Substitutions in an antibody Fv modelled against a Phytophthora RNase H domain protein

The surface covered by the antibody lay mainly along one helix near the C terminus of the target, an RNase H type-1 domain-containing protein from Phytophthora. This helix mixed small alanines with polar and charged side chains. It was flanked by two hydrophobic patches, one formed by two valines and a cysteine, the other by a loop bearing a leucine and a phenylalanine. All structures and effects were computed, not measured, with each effect judged by comparing the scores of predicted interfaces.

Target sequence: MRRAVAVVEKALATPWVLRTDGIVATPTRYLLFFDGGSRGNPGPGGSGAVIVALGSTVVDCRVCWVASMSYAAKKTTNNVAENMGLLTGLRACQQHKWGPVHVVGDSQVIIRQQKSRIPPKATHLKSLYWQSRRLADQVRILSWQHHLRAFNTAADSLANVAMDSKHSIQQDPNVFPSAKWKETLAKAANDLAHWRENNPDEAPSGAGADPV

Starting design: VH: EVQLQESGPSLVKPSQTLSLTCSVTGDSLELVHWSWIRKFPGNKLEYMGYILLQGVPSYHPSLKSRISITRDTSKNQYYLQLNSVTTEDTATYYCARGRGQYWGQGTSVTVSS VL: DIVLTQSPATLSVTPGDSVSLSCRASQSKDNILHWYQQKSHESPRLLIKYASQRASGIPSRFSGSGSGTDFTLSINSVETEDFGMYFCQQFDSSLATFGGGTKLEIK

This is the structural model for those sequences.
């Protein structure tokens, strides 16, 4: 009984480490979750993006970027804020040379537009579409996938924080870890698990993703 | 192919702790939900909770005070601990990958004095 | 919490009959509804994902429909291997819930 408790306590105390020795030495691809929203629609807006570096094994992952971006100084719509979330995530990928990328969002409209390469009809959204399209082509997109809001919780949380705080921040949550990112990282782990369950053929069997 | 196998005692006395092991073979524990589910007499299913490989668990609210789900990646196993059992905990216990994508064979546990 | 109500509790049929099983959710949670089958002395298996998507390897006689709070599993021309329990399930990031089950039995 005391030995069993000690084993459980030791397992729980083990650092958060990936099974392949807990190191993502060379990521082979990335996973971007994005979201956005506004209070009132239209109203104060915010967007969120989370980027996960994925390595050569099924357990090799690390959240490498979080973005919580406020647009609360001006009124915006949910649709604009969601597009800004995508744009924010893709800009980070382009700037850090993170590619190729799987993209996940809970806007079926935006996912469909990018997947089909058909721009929105609304003029104010066309500019955002083309900016995102250009970045997506530069970083190389492996897939566009719609997830329900219940499975895009980290990016949603970051958007809500931005709307409420009216402050923007984006950073590598591992360089300056704090209690600030603990909830976001837990949500991202859950969103990642859902993505893994729905994309079993993407998991490497000792090989990376197929070339495009 | 991934396979799951439950192991542990088939009989536990009231007030004791039920401890079960899920052994995963055919591949390693990966970044998905690793679940425990039980089926009561009368064919009612209850989702007990999960653990993520990163060590983040989630539990059914009715069990939260007495359940623990843990993992050991070096052994490719994860565990259920249910404290202070009663006859109401008599059930077949399953481990499952995801929310039920793949299920173990199940292990029957009777709580009886 | 979401409550899933399955009806009928038991359905007695002859092989070759076509049947429908009902699952009603206490609140709408998009189409996050899965169907499972459990035959005697076997573990459950996934039949239908997201209300209407047949899981890999599941025969075409099984189909799912519905949205919002009302969902249906249909079996066209029941075969002898289809008898057993059927469960619906919904879930979010922290919880999953099963319906009470429908027993499909031979008449």
């Amino acid at each position: 009984m005391r030995r069993a408790v000690a084993v459980v306590e030791k397992a729980l105390a083990t650092p958060w480490v990936l099974r392949t020795d807990g190191i993502v030495a060379t990521p082979t691809r990335y996973l971007l979750f994005f979201d956005g929203g506004s209070r009132g629609n239209p109203g104060p807006g915010g967007s969120g993006a989370v980027i996960v570096a994925l390595g050569s094994t099924v357990v090799d992952c690390r959240v490498c970027w979080v973005a919580s971006m406020s647009y609360a100084a001006k009124k915006t719509t949910n649709n604009v804020a969601e597009n800004m979330g995508l744009l924010t995530g893709l800009r980070a990928c382009q700037q850090h040379k993170w590619g190729p990328v799987h993209v996940v969002g809970d806007s079926q409209v935006i996912i469909r537009q990018q997947k089909s390469r058909i721009p929105p009809k609304a003029t104010h959204l066309k500019s955002l579409y083309w900016q995102s399209r250009r970045l997506a082509d530069q970083v190389r997109i492996l897939s566009w996938q719609h997830h329900l809001r219940a499975f895009n919780t980290a990016a949603d949380s970051l958007a809500n924080v931005a709307m409420d705080s009216k402050h923007s921040i984006q950073q590598d949550p591992n360089v300056f870890p704090s209690a600030k990112w603990k909830e976001t990282l837990a949500k991202a782990a859950n969103d990642l698990a859902h993505w893994r369950e729905n994309n079993p053929d993407e998991a490497p069997s000792g090989a990376g993703a197929d070339p495009v | 192919e991934v396979q799951l196998q439950e192991s542990g005692p088939s009989l536990v006395k009231p007030s004791q702790t039920l401890s079960l092991t899920c052994s995963v073979t055919g591949d390693s524990l990966e970044l998905v939900h690793w679940s425990w589910i039980r089926k009561f007499p009368g064919n009612k299913l209850e989702y007990m909770g999960y653990i993520l490989l990163q060590g983040v668990p989630s539990y059914h609210p009715s069990l939260k005070s007495r359940i623990s789900i843990t993992r050991d990646t070096s052994k490719n196993q994860y565990y259920l601990q249910l404290n202070s059992v009663t006859t109401e905990d008599t059930a077949t216990y399953y481990c499952a990958r995801g929310r039920g994508q793949y299920w173990g064979q199940g292990t029957s546990v009777t709580v009886s004095s | 919490d979401i409550v899933l109500t399955q009806s009928p509790a038991t359905l007695s049929v002859t092989p070759g009959d076509s049947v429908s099983l009902s699952c009603r959710a206490s609140q709408s949670k998009d189409n996050i509804l899965h169907w499972y089958q459990q035959k005697s002395h076997e573990s459950p298996r996934l039949l239908i994902k997201y209300a209407s998507q047949r899981a890999s390897g599941i025969p075409s006689r099984f189909s799912g429909s519905g949205s919002g709070t009302d969902f249906t599993l249909s079996i066209n021309s029941v075969e002898t291997e289809d008898f057993g329990m059927y469960f619906c399930q919904q879930f979010d990031s922290s919880l999953a819930t099963f319906g009470g089950g429908t027993k499909l039995e031979i008449k």

Numbering runs sequentially along each chain shown, not by an antibody scheme. Antibody residues are marked heavy or light, and unmarked residues belong to the target. At the start, heavy CDR-H1 reached Val58, Val59 and Cys61 and ran along the helix, where heavy His33 hydrogen-bonded to Asn190 and Glu197. CDR-H2 covered Ala189, while the light chain met Leu148, Phe151, Asn190 and Asn198. Each mutant was made from, and compared with, the best design so far.

(1) Substituting heavy tyrosine 50 to arginine and heavy glutamine 101 to tyrosine made the modelled interaction far weaker. Heavy Tyr50, in CDR-H2, had hydrogen-bonded to Asn190, whereas heavy Gln101, in CDR-H3, had only grazed Glu197. No reliable pose emerged. A flexible, charged arginine may have been a poor replacement for the rigid phenol, although the two substitutions were not separated.

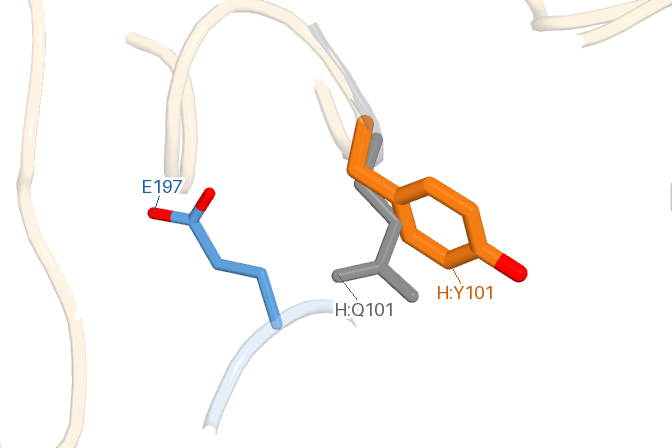
Heavy glutamine 101 to tyrosine near Glu197, overlaid on the earlier pose, with the old side chain gray, the new one orange and target residues blue. In every panel, a dashed line is a polar contact in that particular model; the discussion ignores those that don't recur across predictions.

(2) The mutant combining heavy histidine 33 to arginine with light phenylalanine 91 to tyrosine was far inferior by the score. Heavy His33 had bridged Asn190 and Glu197 while lying against Ala193, and light Phe91, in CDR-L3, had rested on Phe151. The complex could no longer be modelled with confidence. Arginine might have been too long for that bridge, or the added hydroxyl unwelcome beside Phe151.

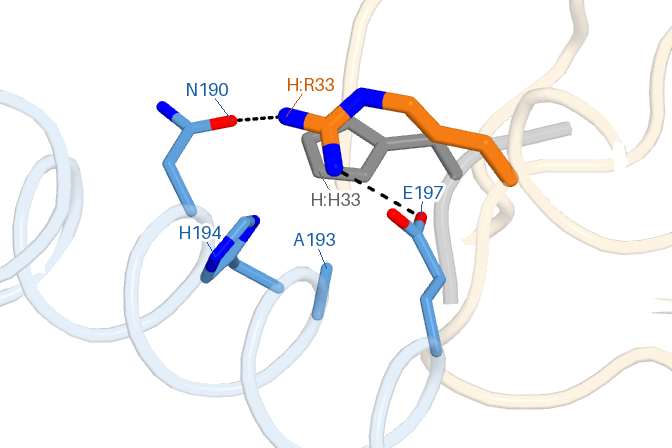
Heavy histidine 33 to arginine, with Asn190, Ala193, His194 and Glu197.

(3) With heavy glutamate 30 to aspartate, the modelled interaction got stronger. This CDR-H1 residue gave up its contact with Val58 but kept its salt bridge to Arg196. The shorter side chain may have held the same charge pair with less flexibility to lose. The mutant became the best design so far.

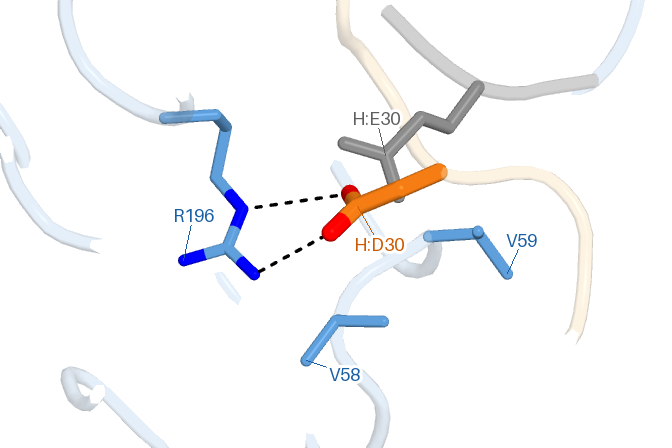
Heavy glutamate 30 to aspartate, with Val58, Val59 and Arg196.

(4) Changing heavy leucine 29 to glycine weakened the modelled interaction. The leucine had only brushed Val59, and the glycine made no lasting contact, yet the antibody shifted and heavy Leu31 came away from Val59. Heavy Leu29 therefore probably supported the shape of CDR-H1, which glycine would have loosened. It was retained.

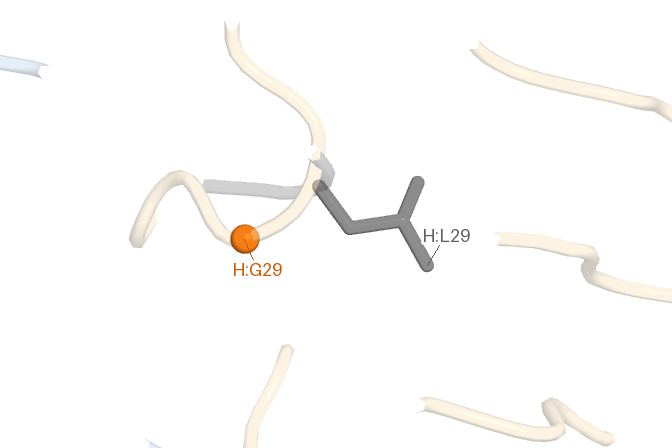
Heavy leucine 29 to glycine, with the earlier antibody overlaid on the new pose.

(5) Heavy leucine 31 to valine, together with heavy leucine 53 to glutamate, gave a far inferior score. Both leucines had covered Val59, and heavy Leu31 had also reached Cys61. The mutant had no dependable pose. Bringing a carboxylate from CDR-H2 to this hydrophobic patch was a plausible cause, since burying an unpaired charge is costly.

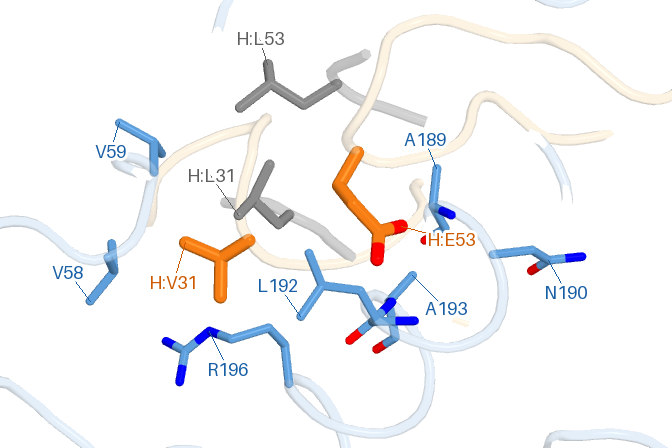
Heavy leucine 31 to valine and leucine 53 to glutamate on the earlier pose, with Val58, Val59, Leu192 and Arg196 among the target residues.

(6) The modelled interaction became much weaker with heavy aspartate 30 to tyrosine and light serine 93 to alanine. The tyrosine lay against Val58 but could not replace the salt bridge to Arg196. In CDR-L3, the backbone hydrogen bond from light Ser93 to Asn190 gave way to faint contacts with Ala150, Phe151 and Asn190. The pose moved, and heavy Leu31 left Val59 and Cys61. Either polar loss could have contributed.

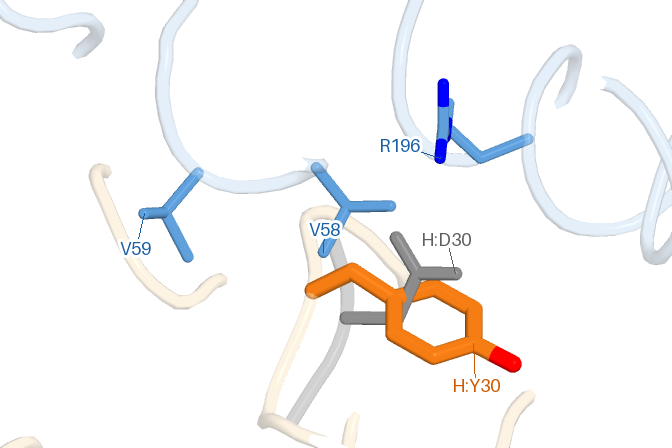
Heavy aspartate 30 to tyrosine, with Val58, Val59 and Arg196.

(7) Heavy proline 57 to threonine and light asparagine 31 to serine yielded a superior score, and both were carried forward. Heavy position 57, in CDR-H2, had no steady contact before or after, and the new serine in CDR-L1 merely skimmed Leu148. Elsewhere, heavy Leu31 exchanged Val59 for Val58, and light Tyr50 lost a hydrogen bond to His194. These contacts did not explain the gain.

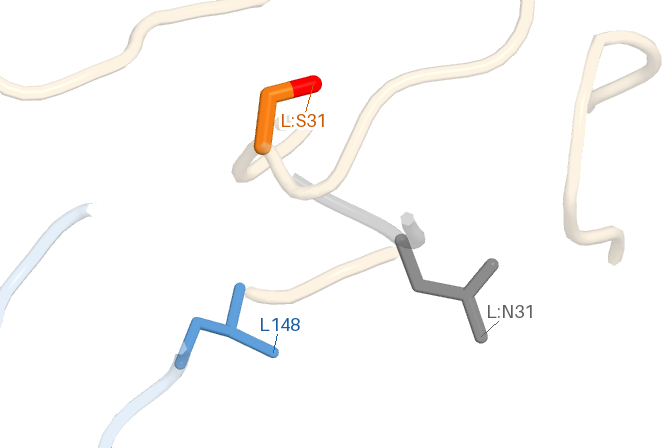
Light asparagine 31 to serine beside Leu148, with the earlier antibody overlaid on the new pose.

(8) Two CDR-H2 substitutions, heavy leucine 52 to valine and heavy valine 56 to isoleucine, left the score essentially unchanged and were not kept. The shorter residue at 52 lost its packing against Ala189 and Asn190, only grazing Ala189 and Ala193, while position 56 stayed on Ala186. Light Ser93 lost its bond to Asn190. New packing of heavy Leu31 on Val59, heavy Tyr50 on Asn190 and heavy Gln54 on Leu18 may have compensated.

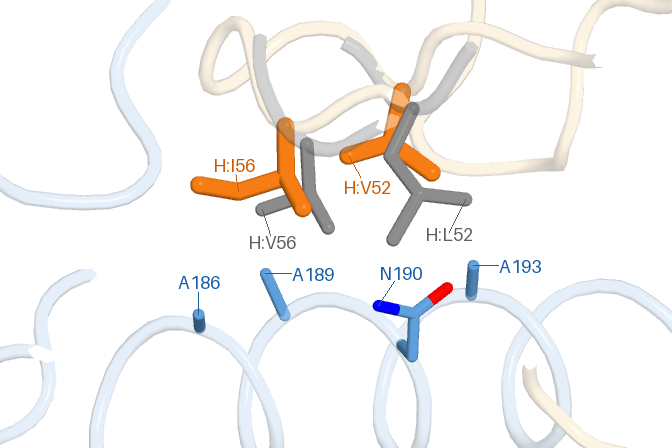
Heavy valine 56 to isoleucine and leucine 52 to valine, with Ala186, Ala189, Asn190 and Ala193.

(9) On its own, heavy histidine 33 to leucine weakened the modelled interaction severely, leaving no credible pose. Leucine is similar in bulk, but its side chain cannot hydrogen-bond to Asn190 or Glu197 as the imidazole had. The position thus appeared to need well-placed polar atoms as well as a surface to cover Ala193.

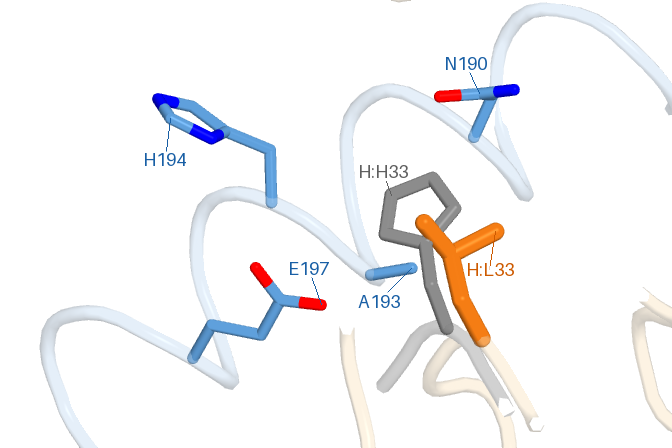
Heavy histidine 33 to leucine, with Asn190, Ala193, His194 and Glu197.

(10) Heavy leucine 31 to valine, this time with light serine 31 to aspartate, scored about level with the best design so far and was not adopted. The valine lost Val58 but still met Cys61, Leu192 and Arg196, and the aspartate gave up a marginal contact with Leu148. This tolerance of valine pointed to heavy Glu53 as the likelier problem in mutant 5, although the backgrounds differed.

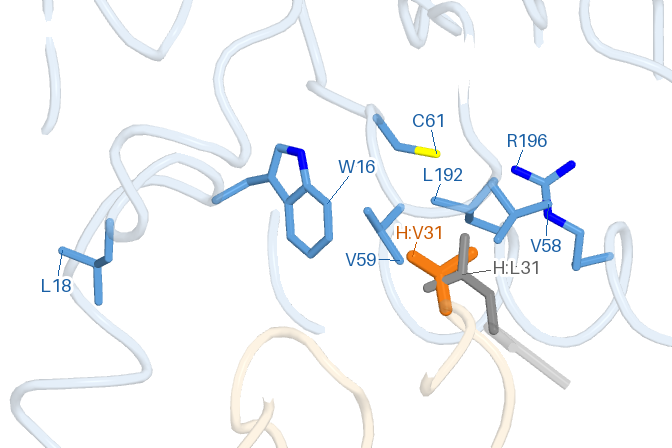
Heavy leucine 31 to valine, with target residues including Val58, Val59, Cys61, Leu192 and Arg196.

(11) Little changed in the score after heavy valine 32 to leucine and light serine 93 to asparagine, and neither was retained. Heavy position 32 still lay against Arg196 and Glu197. The asparagine traded the backbone bond to Asn190 for hydrogen bonds to Asp191 and the Ala150 backbone, and packed against Phe151 and Asn190. Light Asp30 also bonded to the Arg149 backbone, and heavy Leu53 moved from Val59 to Val58. The new polar contacts may only have repaid the cost of displacing water.

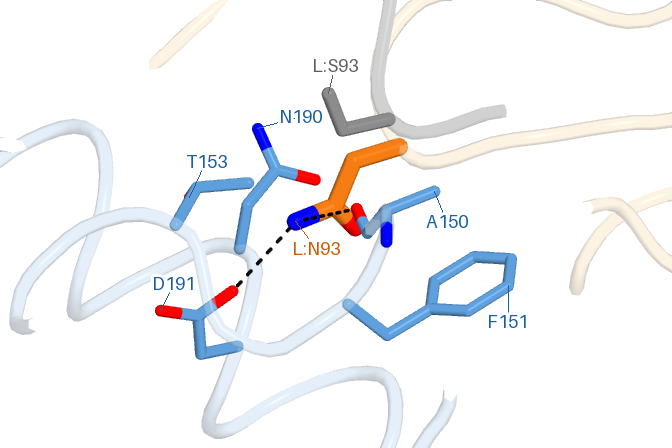
Light serine 93 to asparagine, with Ala150, Phe151, Thr153, Asn190 and Asp191.

(12) A far weaker modelled interaction followed heavy histidine 33 to tyrosine and heavy glutamine 54 to glutamate. The tyrosine bonded to Asn190 and lay against Ala193 and His194, but lost every contact with Glu197. Heavy Arg99 gained a backbone bond to that residue, and heavy position 54 stayed on Ala189. The broken bridge across the helix was the likelier cause, though the added charge could not be excluded.

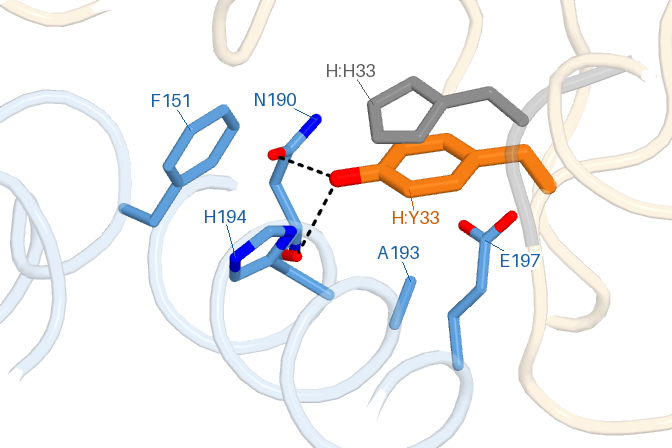
Heavy histidine 33 to tyrosine, with Phe151, Asn190, Ala193, His194 and Glu197.

(13) Light phenylalanine 91 to isoleucine and light serine 94 to tyrosine strengthened the modelled interaction, giving a new best design so far. The isoleucine kept the contact with Phe151, which evidently did not require an aromatic partner. The tyrosine lightly touched Thr153, Lys187 and Asn190, where serine had made no steady contact. The pose shifted, and light Ser93 gained a hydrogen bond to the Ala150 backbone. CDR-L3 may have seated better, but neither substitution could be credited alone.

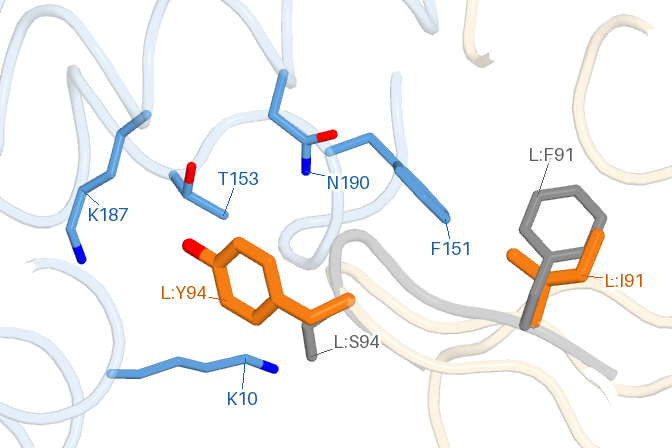
Light serine 94 to tyrosine and phenylalanine 91 to isoleucine, with Lys10, Phe151, Thr153, Lys187 and Asn190, and the earlier antibody overlaid on the new pose.

(14) By the score, heavy leucine 52 to alanine with light tyrosine 94 to valine was greatly inferior, and its pose was uncertain. Both substitutions removed bulk near Asn190, where the leucine had also covered Ala189 and the tyrosine had brushed Thr153 and Lys187. Since earlier designs had managed with serine at light 94, truncating heavy Leu52 beyond valine was the more likely cause.

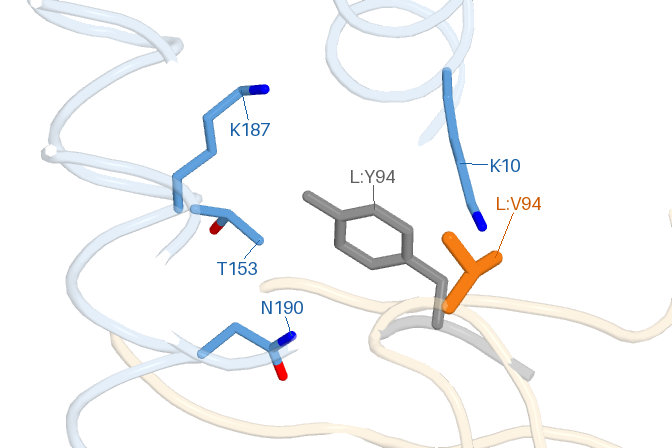
Light tyrosine 94 to valine on the earlier pose, with Lys10, Thr153, Lys187 and Asn190.

(15) Substituting heavy leucine 31 to phenylalanine and heavy arginine 99 to serine sharply weakened the modelled interaction. The leucine had nestled against Val59, Cys61 and Leu192, and the CDR-H3 arginine had just reached Phe151 and Asn190. Neither replacement held a contact. The antibody moved, breaking the bonds from light Tyr50 to Asn198 and from light Ser93 to Ala150 and Asn190. The ring may have been too large, or the arginine more important than its contacts implied.

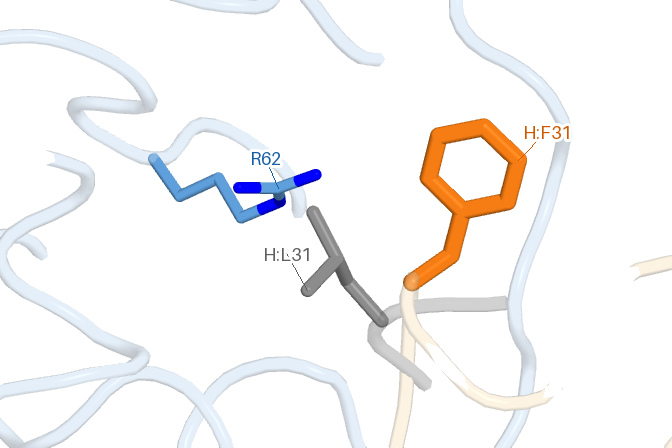
Heavy leucine 31 to phenylalanine near Arg62, with the earlier antibody overlaid on the new pose.

(16) Heavy leucine 31 to alanine and heavy arginine 99 to alanine produced a far inferior score, with no trustworthy pose. Alanine was probably too small to cover Val59, Cys61 and Leu192. However, this mutant and the previous one both lacked heavy Arg99, so its loss could equally have explained both results.

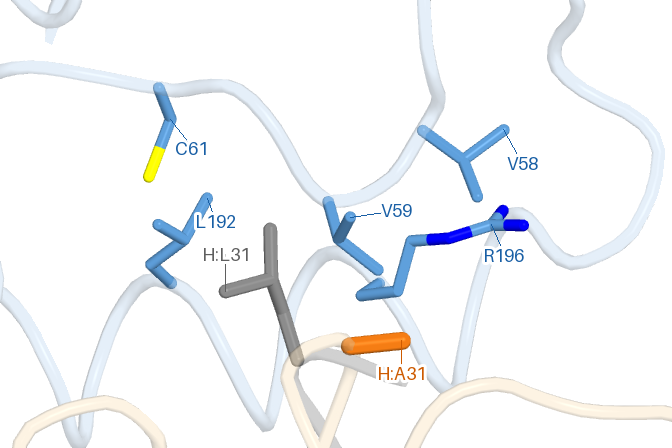
Heavy leucine 31 to alanine on the earlier pose, with Val58, Val59, Cys61, Leu192 and Arg196.

The best design overall was mutant 13, which was far superior to the start by the score and had a confidently predicted interface. It carried heavy Asp30 and Thr57, and light Ser31, Ile91 and Tyr94.

Final design: VH: EVQLQESGPSLVKPSQTLSLTCSVTGDSLDLVHWSWIRKFPGNKLEYMGYILLQGVTSYHPSLKSRISITRDTSKNQYYLQLNSVTTEDTATYYCARGRGQYWGQGTSVTVSS VL: DIVLTQSPATLSVTPGDSVSLSCRASQSKDSILHWYQQKSHESPRLLIKYASQRASGIPSRFSGSGSGTDFTLSINSVETEDFGMYFCQQIDSYLATFGGGTKLEIK

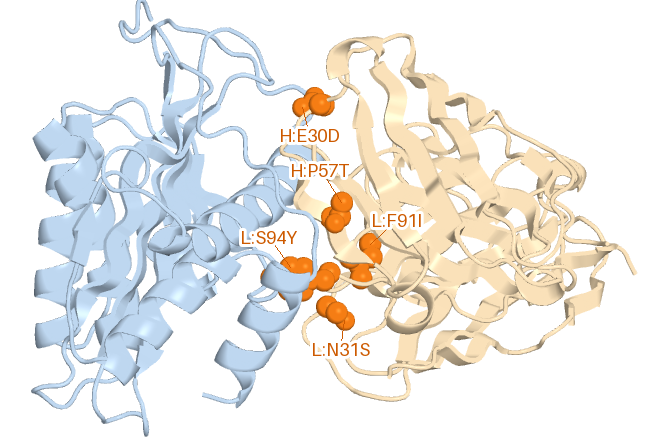
The final complex, with the target pale blue, the antibody pale orange and the side chains that differ from the start as orange spheres.

Against this target, the predictions favored a polar center between hydrophobic flanks. At the center, histidine at heavy 33 joined Asn190 to Glu197, supported by hydrogen bonds from heavy Tyr50 and light Ser93 to Asn190 and from light Tyr50 to His194 and Asn198. Arg196 was best served by a short acidic side chain at heavy 30. Medium-sized aliphatic residues suited the flanks: leucine or valine at heavy 31 for Cys61 and Leu192, leucine at heavy 53 for Val59, leucine or valine at heavy 52 near Ala189, and isoleucine at light 91, accompanied by light Tyr94, for Phe151.

The predictions most clearly disfavored leucine at heavy 33 and glycine at heavy 29, each tested alone. Paired substitutions argued, less firmly, against other replacements of heavy His33 or Tyr50, a negative charge at heavy 53, loss of the acid at heavy 30, alanine at heavy 52, a very large or very small residue at heavy 31, and removal of heavy Arg99.